# Mutating a minibinder against a Chitinophagaceae response regulator

A tyrosine on one of the target's helices sat in the middle of this site, with isoleucines and a methionine nearby and charged side chains around the rim. The target was a response regulator from Chitinophagaceae, possibly just one domain of it, and the binder was an 84-residue helical minibinder. Nothing was measured in the lab: all structures and effects on binding were computed.

Target sequence: MTKKILLADDDSDDRFIFDQVFEDLGYSRSALDFVENGIEVIQYLDAIPGTGNLPNLIILDHNMPKMNGMQTLSYLKTSDRYKHITVIIYSTYNDAVFMDQCTRLGAEATISKPSSYEEYTDMVKSFLNTGR

Starting binder: SDIDMEEFAERFKEVVEEMMEQDESDYSPEFLEKVEEVIDKMIEKGIEEGFEAFIKELKKEGDEEFREFAIIALGNVLTEMALQ

A model of the two together, with the target as the first chain:
């Protein structure tokens, strides 16, 4: 099974931890790509010809410069080409109002940002096993 | 997409105007003139042919500054309309 995950997060520590967790779990580094904001998500997707190489999963930090996670989610879910991609928002703050808004915008889930390597590992495992 | 294009176009134009007013000193007069002209074309296409045609017209623009500006405005409007 070939999975492609795109992570949008402007924090280099988050990106480093994701990369290390993927390696530790035995997944190919080519299965994970990074961008730093919502504009770059759209640029990344627009550069892919056809639909064959679109990510299976996009993980969006909410607090990103230029275009935040909810704005990016809204764009993706309105696009005929992208609306079928599974999107998960992860955020430092994840109260019931925020979760409801993300669900109404079409997110598969909202997740609180992990604070430890073990929690990042558990989170990534759940992403890779979801929708099997 | 199942967007009400007339409602979308009205809100999109309002958001664009707000963004231009908030950061007026950050944009050249030439850029602001381009925004008005290209936005009108995009809206015309969207009303005639739907949201995907609106997006297609946006992506024909070679000016990266314009595309970034328009995509940010778009994200704002789509979020607002979905949560109303």
């Amino acid at each position: 099974m070939t999975k492609k995950i795109l992570l949008a997060d402007d924090d280099s520590d988050d990106r480093f931890i994701f990369d290390q967790v993927f390696e530790d779990l035995g997944y190919s580094r080519s299965a994970l790509d990074f961008v730093e904001n919502g504009i770059e998500v759209i640029q990344y997707l627009d550069a892919i010809p056809g639909t064959g190489n679109l990510p299976n999963l996009i993980i969006l930090d909410h607090n990103m410069p230029k275009m935040n996670g909810m704005q990016t989610l809204s764009y993706l879910k309105t696009s005929d080409r992208y609306k079928h991609i599974t999107v998960i928002i992860y955020s430092t703050y994840n109260d019931a109002v925020f979760m409801d808004q993300c669900t109404r915008l079409g997110a598969e889930a909202t997740i609180s940002k992990p604070s430890s390597y073990e929690e990042y590992t558990d989170m990534v495992k759940s992403f890779l096993n979801t929708g099997r | 997409s199942d967007i009400d294009m007339e409602e979308f176009a009205e809100r999109f134009k309002e958001v664009v105007e707000e963004m231009m007013e908030q950061d007026e000193s950050d944009y050249s007069p030439e850029f602001l003139e381009k925004v008005e002209e290209v936005i009108d074309k995009m809206i015309e296409k969207g009303i005639e042919e739907g949201f995907e045609a609106f997006i297609k017209e946006l992506k024909k623009e070679g000016d990266e500054e314009f595309r970034e500006f328009a995509i940010i405005a778009l994200g704002n409007v789509l979020t607002e309309m979905a949560l109303q």

The binder met the target mainly through its fourth helix, with help from its third helix and N-terminus. Each mutant was made from the best design up to that point, which I call the parent.

## 1. Thr79 to Tyr

The Thr79 to Tyr mutant was predicted to bind far more weakly than the parent. On the binder's fourth helix, Thr79 had hydrogen-bonded to target Ser74 and rested against Leu105. Tyrosine kept Leu105 and reached Met70 and Gln71, but gave up the hydrogen bond. Binder Ile3 and Phe51 also left target Thr78, and binder Glu48 replaced Glu52 on the backbone of target Asp80. The ring was probably too large, shifting the binder on the site.

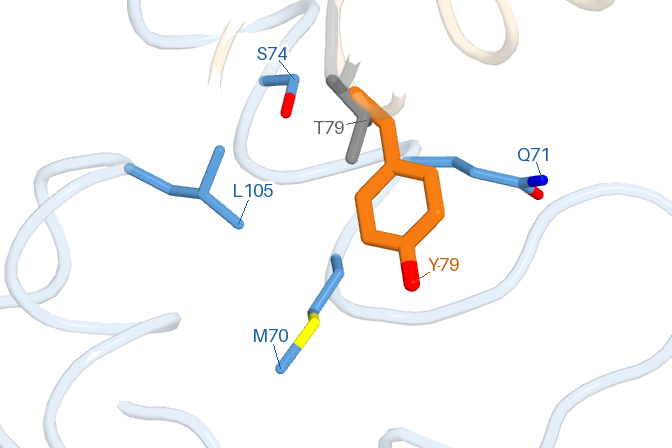
Thr79 to Tyr, with the old side chain in gray, the new one in orange, and target Met70, Gln71, Ser74 and Leu105 in blue. Here and below, any dashes link polar atoms that lie close in one sampled model; some don't hold up in repeat predictions, and the text doesn't count them.

## 2. Asn76 to Gln

With Asn76 changed to Gln, the modelled binder was better than the parent. Asn76, on the fourth helix, had hydrogen-bonded to target Gln71, whereas the longer glutamine only grazed it. The contacts did not explain the gain, although glutamine generally suits a helix better than asparagine does. This mutant became the parent.

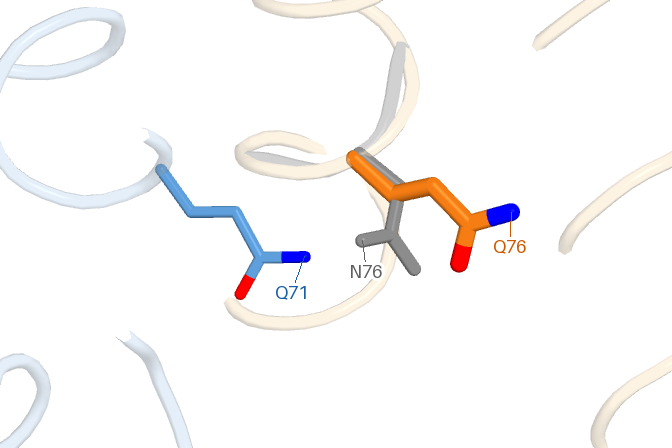
Asn76 to Gln, beside target Gln71.

## 3. Lys59 to Phe

Mutating Lys59 to Phe sharply decreased the predicted affinity. From the third helix, the lysine had lain against target Asp46 and formed a salt bridge with it. Phenylalanine touched Asp46 and Ile42, and binder Leu78 picked up target Tyr75, but the charge pairing was gone. A rigid, bulky ring may have been a poor neighbor for a carboxylate that prefers water or a polar partner.

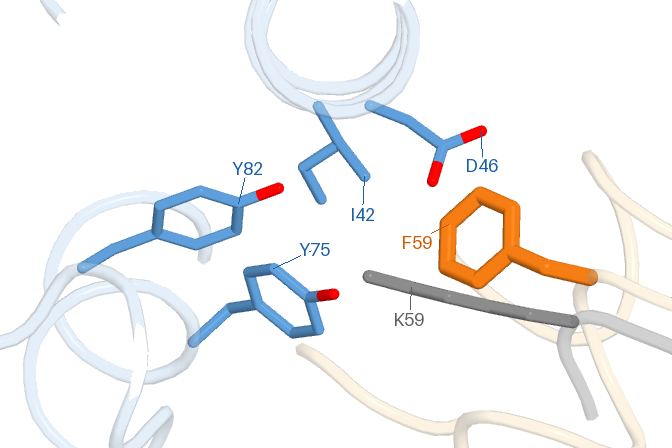
Lys59 to Phe, with target Ile42, Asp46, Tyr75 and Tyr82.

## 4. Lys56 to Arg

When Lys56 became Arg, the computed binding held steady. Neither side chain at this third-helix position made lasting contact with the target, and the swap preserved the positive charge. The parent kept Lys56.

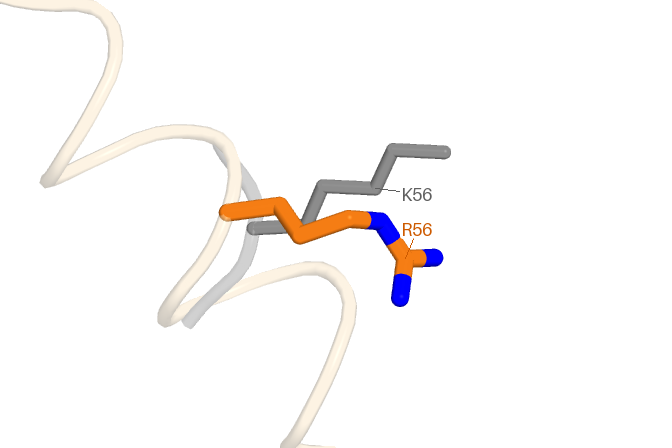
Lys56 to Arg, with no target residue near enough to draw.

## 5. Leu83 to Ser

Compared with the parent, the binder carrying Leu83 to Ser showed a loss of predicted affinity. Near the end of the fourth helix, Leu83 had nestled against target Gln101, Arg104 and Leu105, with a backbone hydrogen bond to Arg104. Serine offered only a hydrogen bond to Gln101.

Binder Thr79 and Ala82 gained contacts with target Met70 and Leu105 respectively, while binder Glu68 no longer lay against target Lys66. A small polar group apparently could not replace the leucine's nonpolar surface.

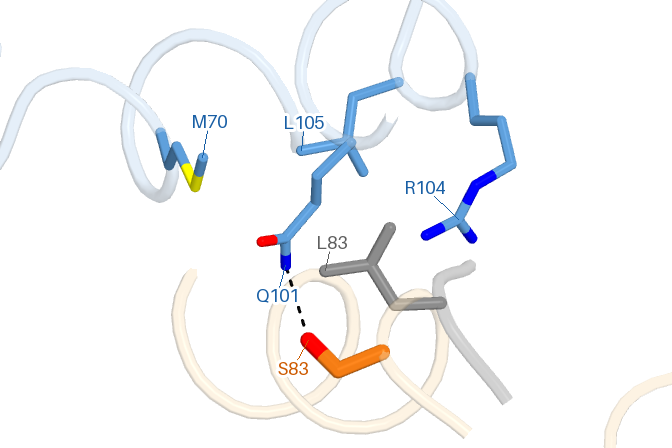
Leu83 to Ser, with target Met70, Gln101, Arg104 and Leu105.

## 6. Leu78 to Glu

The Leu78 to Glu mutant fell far short of the parent in predicted binding. Binder Leu78, on the fourth helix, had covered target Ser74 and Thr78. Glutamate hydrogen-bonded to Thr78 but lost Ser74. Binder Gln76 gained a hydrogen bond to target Gln71, yet binder Glu52 lost its hold on target Asp80, and the salt bridge from binder Lys59 to target Asp46 broke. The new hydrogen bonds probably could not pay for moving a charge out of water and into the interface.

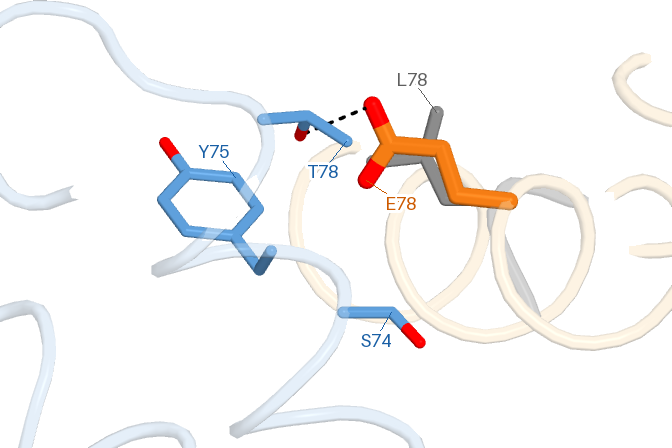
Leu78 to Glu, with target Ser74, Tyr75 and Thr78.

## 7. Ile71 to Met

Ile71 to Met gave a binder predicted to be about as good as the parent. This fourth-helix isoleucine had sat on a hydrophobic patch of target Ile39, Ile42 and Met67. Methionine held the isoleucines and let go of Met67. At the rim, binder Glu48 engaged target Ser79 and took over the Asp80 backbone from Glu52, while binder Phe51 left target Thr78. Another nonpolar side chain seemed an acceptable substitute, but it was not carried forward.

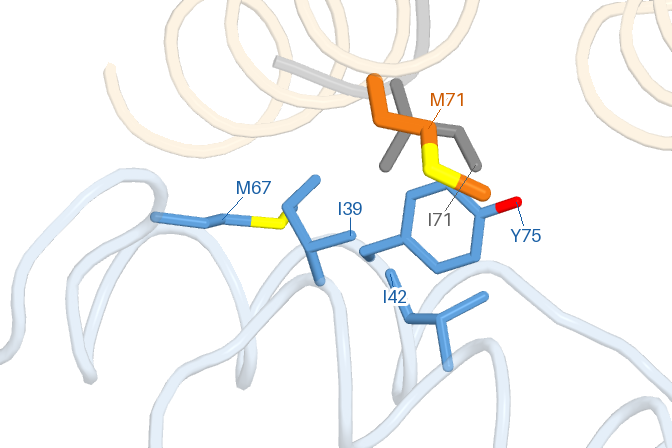
Ile71 to Met, with target Ile39, Ile42, Met67 and Tyr75.

## 8. Leu83 to Trp

Introducing Trp in place of Leu83 greatly lowered the modelled affinity. The tryptophan touched target Met70 and Gln101, but lost the leucine's contacts with Arg104 and Leu105, including the backbone hydrogen bond. Serine had lost those same partners. Together they suggested that this spot needed a nonpolar side chain of about leucine's size and shape.

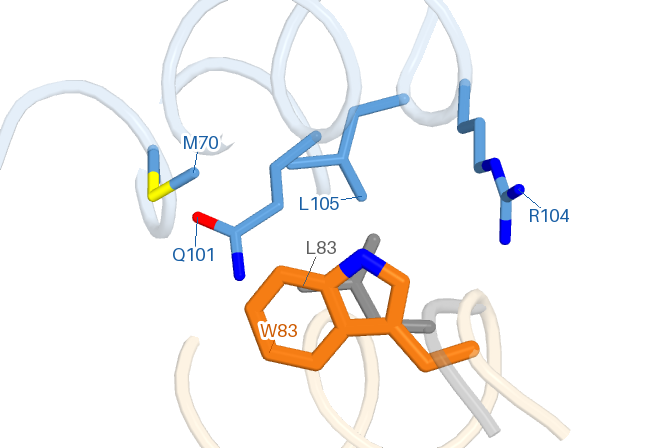
Leu83 to Trp, with target Met70, Gln101, Arg104 and Leu105.

## 9. Ile71 to Leu

Changing Ile71 to Leu brought tighter predicted binding. Like methionine, leucine stayed on target Ile39 and Ile42 and dropped Met67, so that pattern alone could not account for the gain. Binder Leu78 also came against target Tyr75, while binder Ile72 moved off target Ile39. Leucine favors helices more than isoleucine and is less flexible than methionine, which may have seated the helix better. This mutant, carrying Gln76 and Leu71, became the parent.

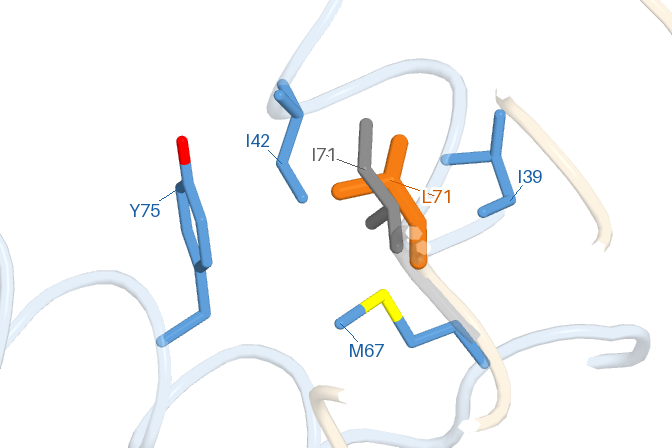
Ile71 to Leu, with target Ile39, Ile42, Met67 and Tyr75.

## 10. Ala9 to Gly

Relative to the parent, Ala9 to Gly showed no real change in computed affinity. The position lay on the binder's first helix, and neither residue engaged the target. Glycine tends to destabilize helices, but no such cost showed in the predicted binding. Ala9 stayed.

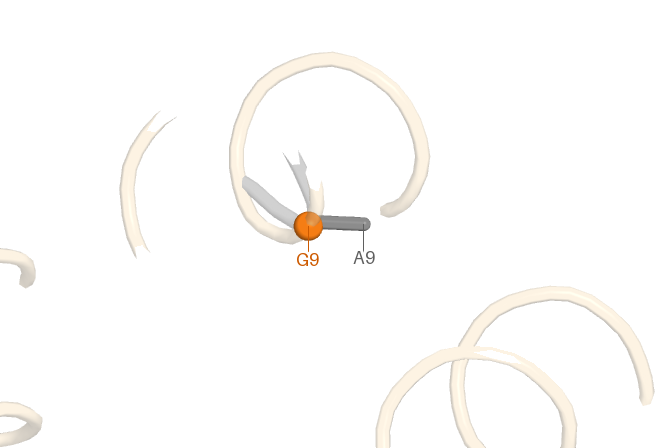
Ala9 to Gly, with no target residue within drawing range.

## 11. Glu21 to Lys

The Glu21 to Lys mutant roughly matched the parent in predicted binding. This reversed a charge on the first helix, where neither glutamate nor lysine had a regular partner on the target. The charge was presumably too far from the site to matter, and Glu21 was retained.

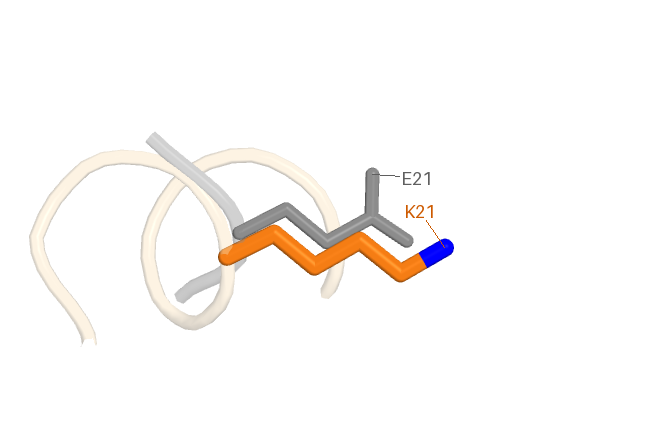
Glu21 to Lys, with no target residue close enough to show.

## 12. Met42 to Leu

With Met42 changed to Leu, the modelled binder was about as good as the parent. Binder Met42 belonged to the second helix and stayed clear of the target, as did its replacement. Trading similarly sized nonpolar residues there gave the interface nothing new, and the parent was unchanged.

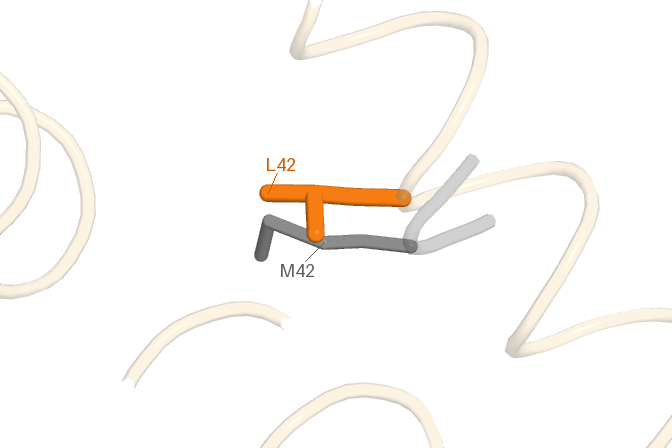
Met42 to Leu, with no target residue near enough to appear.

## 13. Asp23 to Asn

Mutating Asp23 to Asn left the predicted affinity essentially unchanged. The mutation removed a negative charge from the first helix while keeping the side chain's shape. Neither version held on to the target, and Asp23 stayed.

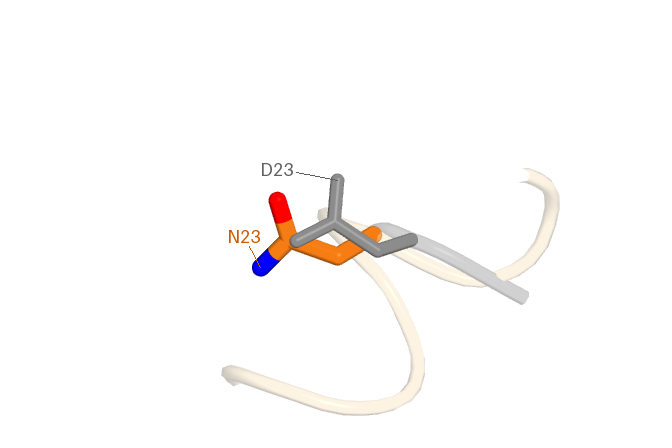
Asp23 to Asn, with no target residue in range to draw.

## 14. Lys59 to Met

When Lys59 became Met, the computed binding stayed about level. Methionine gave up the salt bridge to target Asp46 and lay against Asp46 and Ile42, while the backbone of binder Ser1 gained a hydrogen bond to target Asp80.

Phenylalanine had touched the same target residues and fared far worse, albeit in an earlier parent. The salt bridge therefore looked dispensable, and the ring's bulk or rigidity was the likelier problem. Methionine is slender and flexible, much like lysine. The parent kept Lys59.

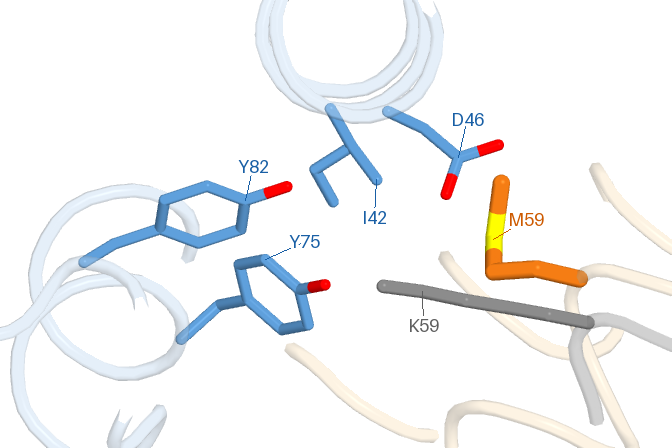
Lys59 to Met, with target Ile42, Asp46, Tyr75 and Tyr82.

## 15. Gly75 to His

Against the parent, the binder carrying Gly75 to His showed a large loss of predicted affinity. Binder Gly75, in the middle of the fourth helix, had only brushed target Met67 and Gln71. The histidine mutant could not be placed reliably on the target, so its contacts were unknown. Most likely the glycine let the helix approach closely and left no room for a ring.

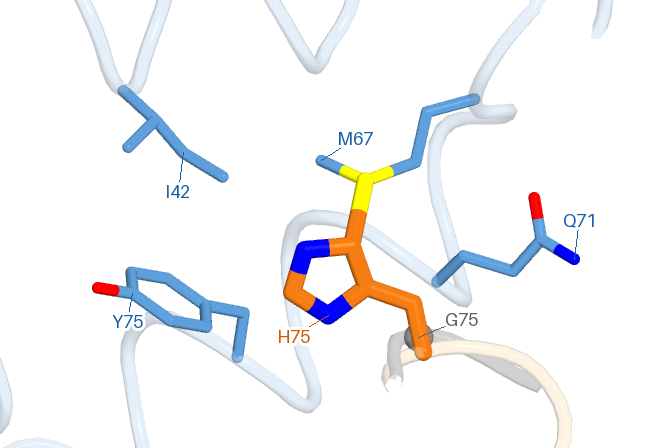
Gly75 to His, with target Ile42, Met67, Gln71 and Tyr75.

## 16. Ile72 to Ser

The Ile72 to Ser mutant was predicted to bind on a par with the parent. From the fourth helix, Ile72 had leaned on target Lys66 in a loop. Serine hydrogen-bonded to that residue's backbone instead. A polar contact seemed able to stand in for a nonpolar one here, but Ile72 was retained.

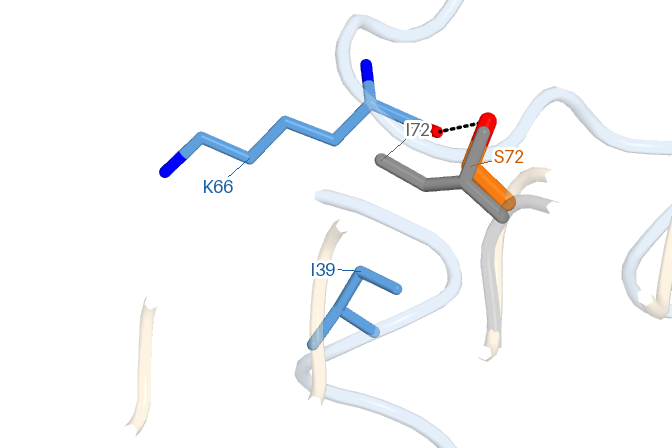
Ile72 to Ser, with target Ile39 and Lys66.

## 17. Leu78 to Lys

Leu78 to Lys gave a far worse predicted binder than the parent. Leucine had by now spanned target Ser74, Tyr75 and Thr78, and lysine kept only Thr78. Binder Ile3 and Phe51 lost Thr78, and binder Lys59 no longer lay against target Asp46. Since glutamate had also cost heavily, the likely problem was a charge of either sign disrupting the nonpolar cluster around target Thr78.

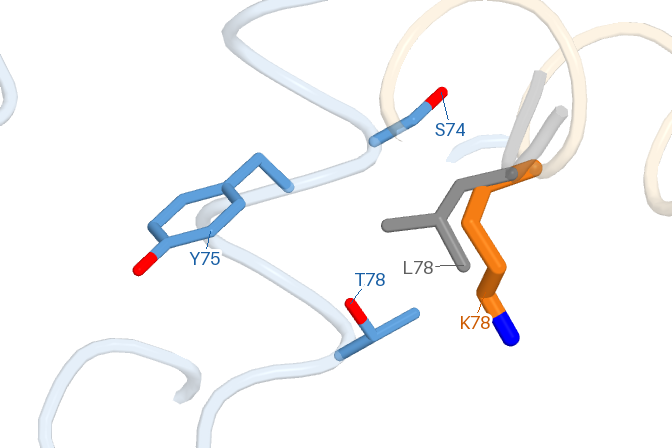
Leu78 to Lys, with target Ser74, Tyr75 and Thr78.

## 18. Glu64 to Ser

Introducing Ser in place of Glu64 made little difference to the modelled affinity. Glu64, early in the fourth helix, had hydrogen-bonded to target Gln43, and the shorter serine found no lasting partner. That bond probably added little, as is common at a rim where water competes. Glu64 stayed.

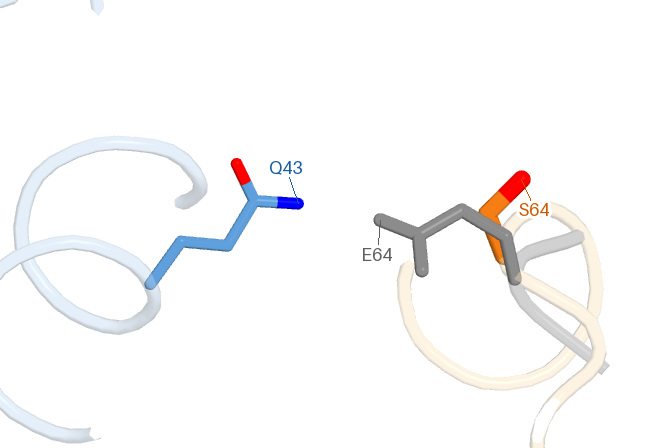
Glu64 to Ser, beside target Gln43.

## The final design

The best design carried Asn76 to Gln and Ile71 to Leu. It was predicted to bind better than the starting binder, and its interface was modelled with confidence.

Final binder: SDIDMEEFAERFKEVVEEMMEQDESDYSPEFLEKVEEVIDKMIEKGIEEGFEAFIKELKKEGDEEFREFALIALGQVLTEMALQ

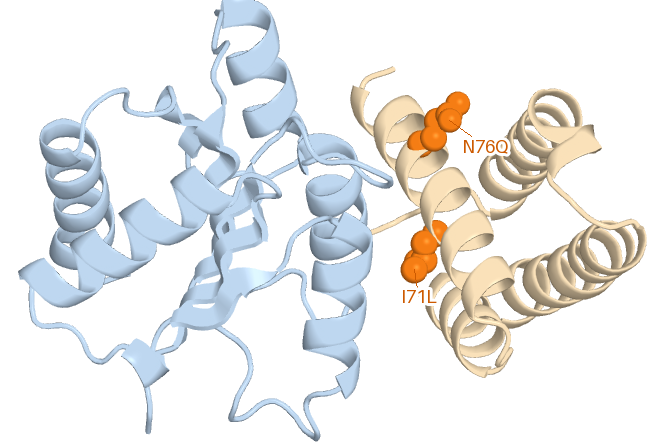
The final complex, with the target in pale blue, the binder in pale orange and the side chains that differ from the start as orange spheres.

## What this target wanted from a binder

The predictions favored medium-sized aliphatic side chains along the binder's fourth helix: Leu71 on target Ile39 and Ile42, Leu78 across target Ser74, Tyr75 and Thr78, and Leu83 against target Gln101, Arg104 and Leu105. Binder Leu74 also met target Tyr75, and binder Ile3 and Phe51 met target Thr78, though those positions were never varied.

Between the leucines, the models preferred the small Gly75 and Thr79, the latter hydrogen-bonded to target Ser74. They also favored glutamine over asparagine at binder position 76, for reasons the contacts left unclear.

The rim was more forgiving. Lysine or methionine served at binder position 59, isoleucine or serine at 72, and glutamate or serine at 64, while the mutations away from the interface had little predicted effect. What the predictions argued against was either charge at binder position 78, a small polar residue at 83, and bulky rings at 59, 75, 79 or 83.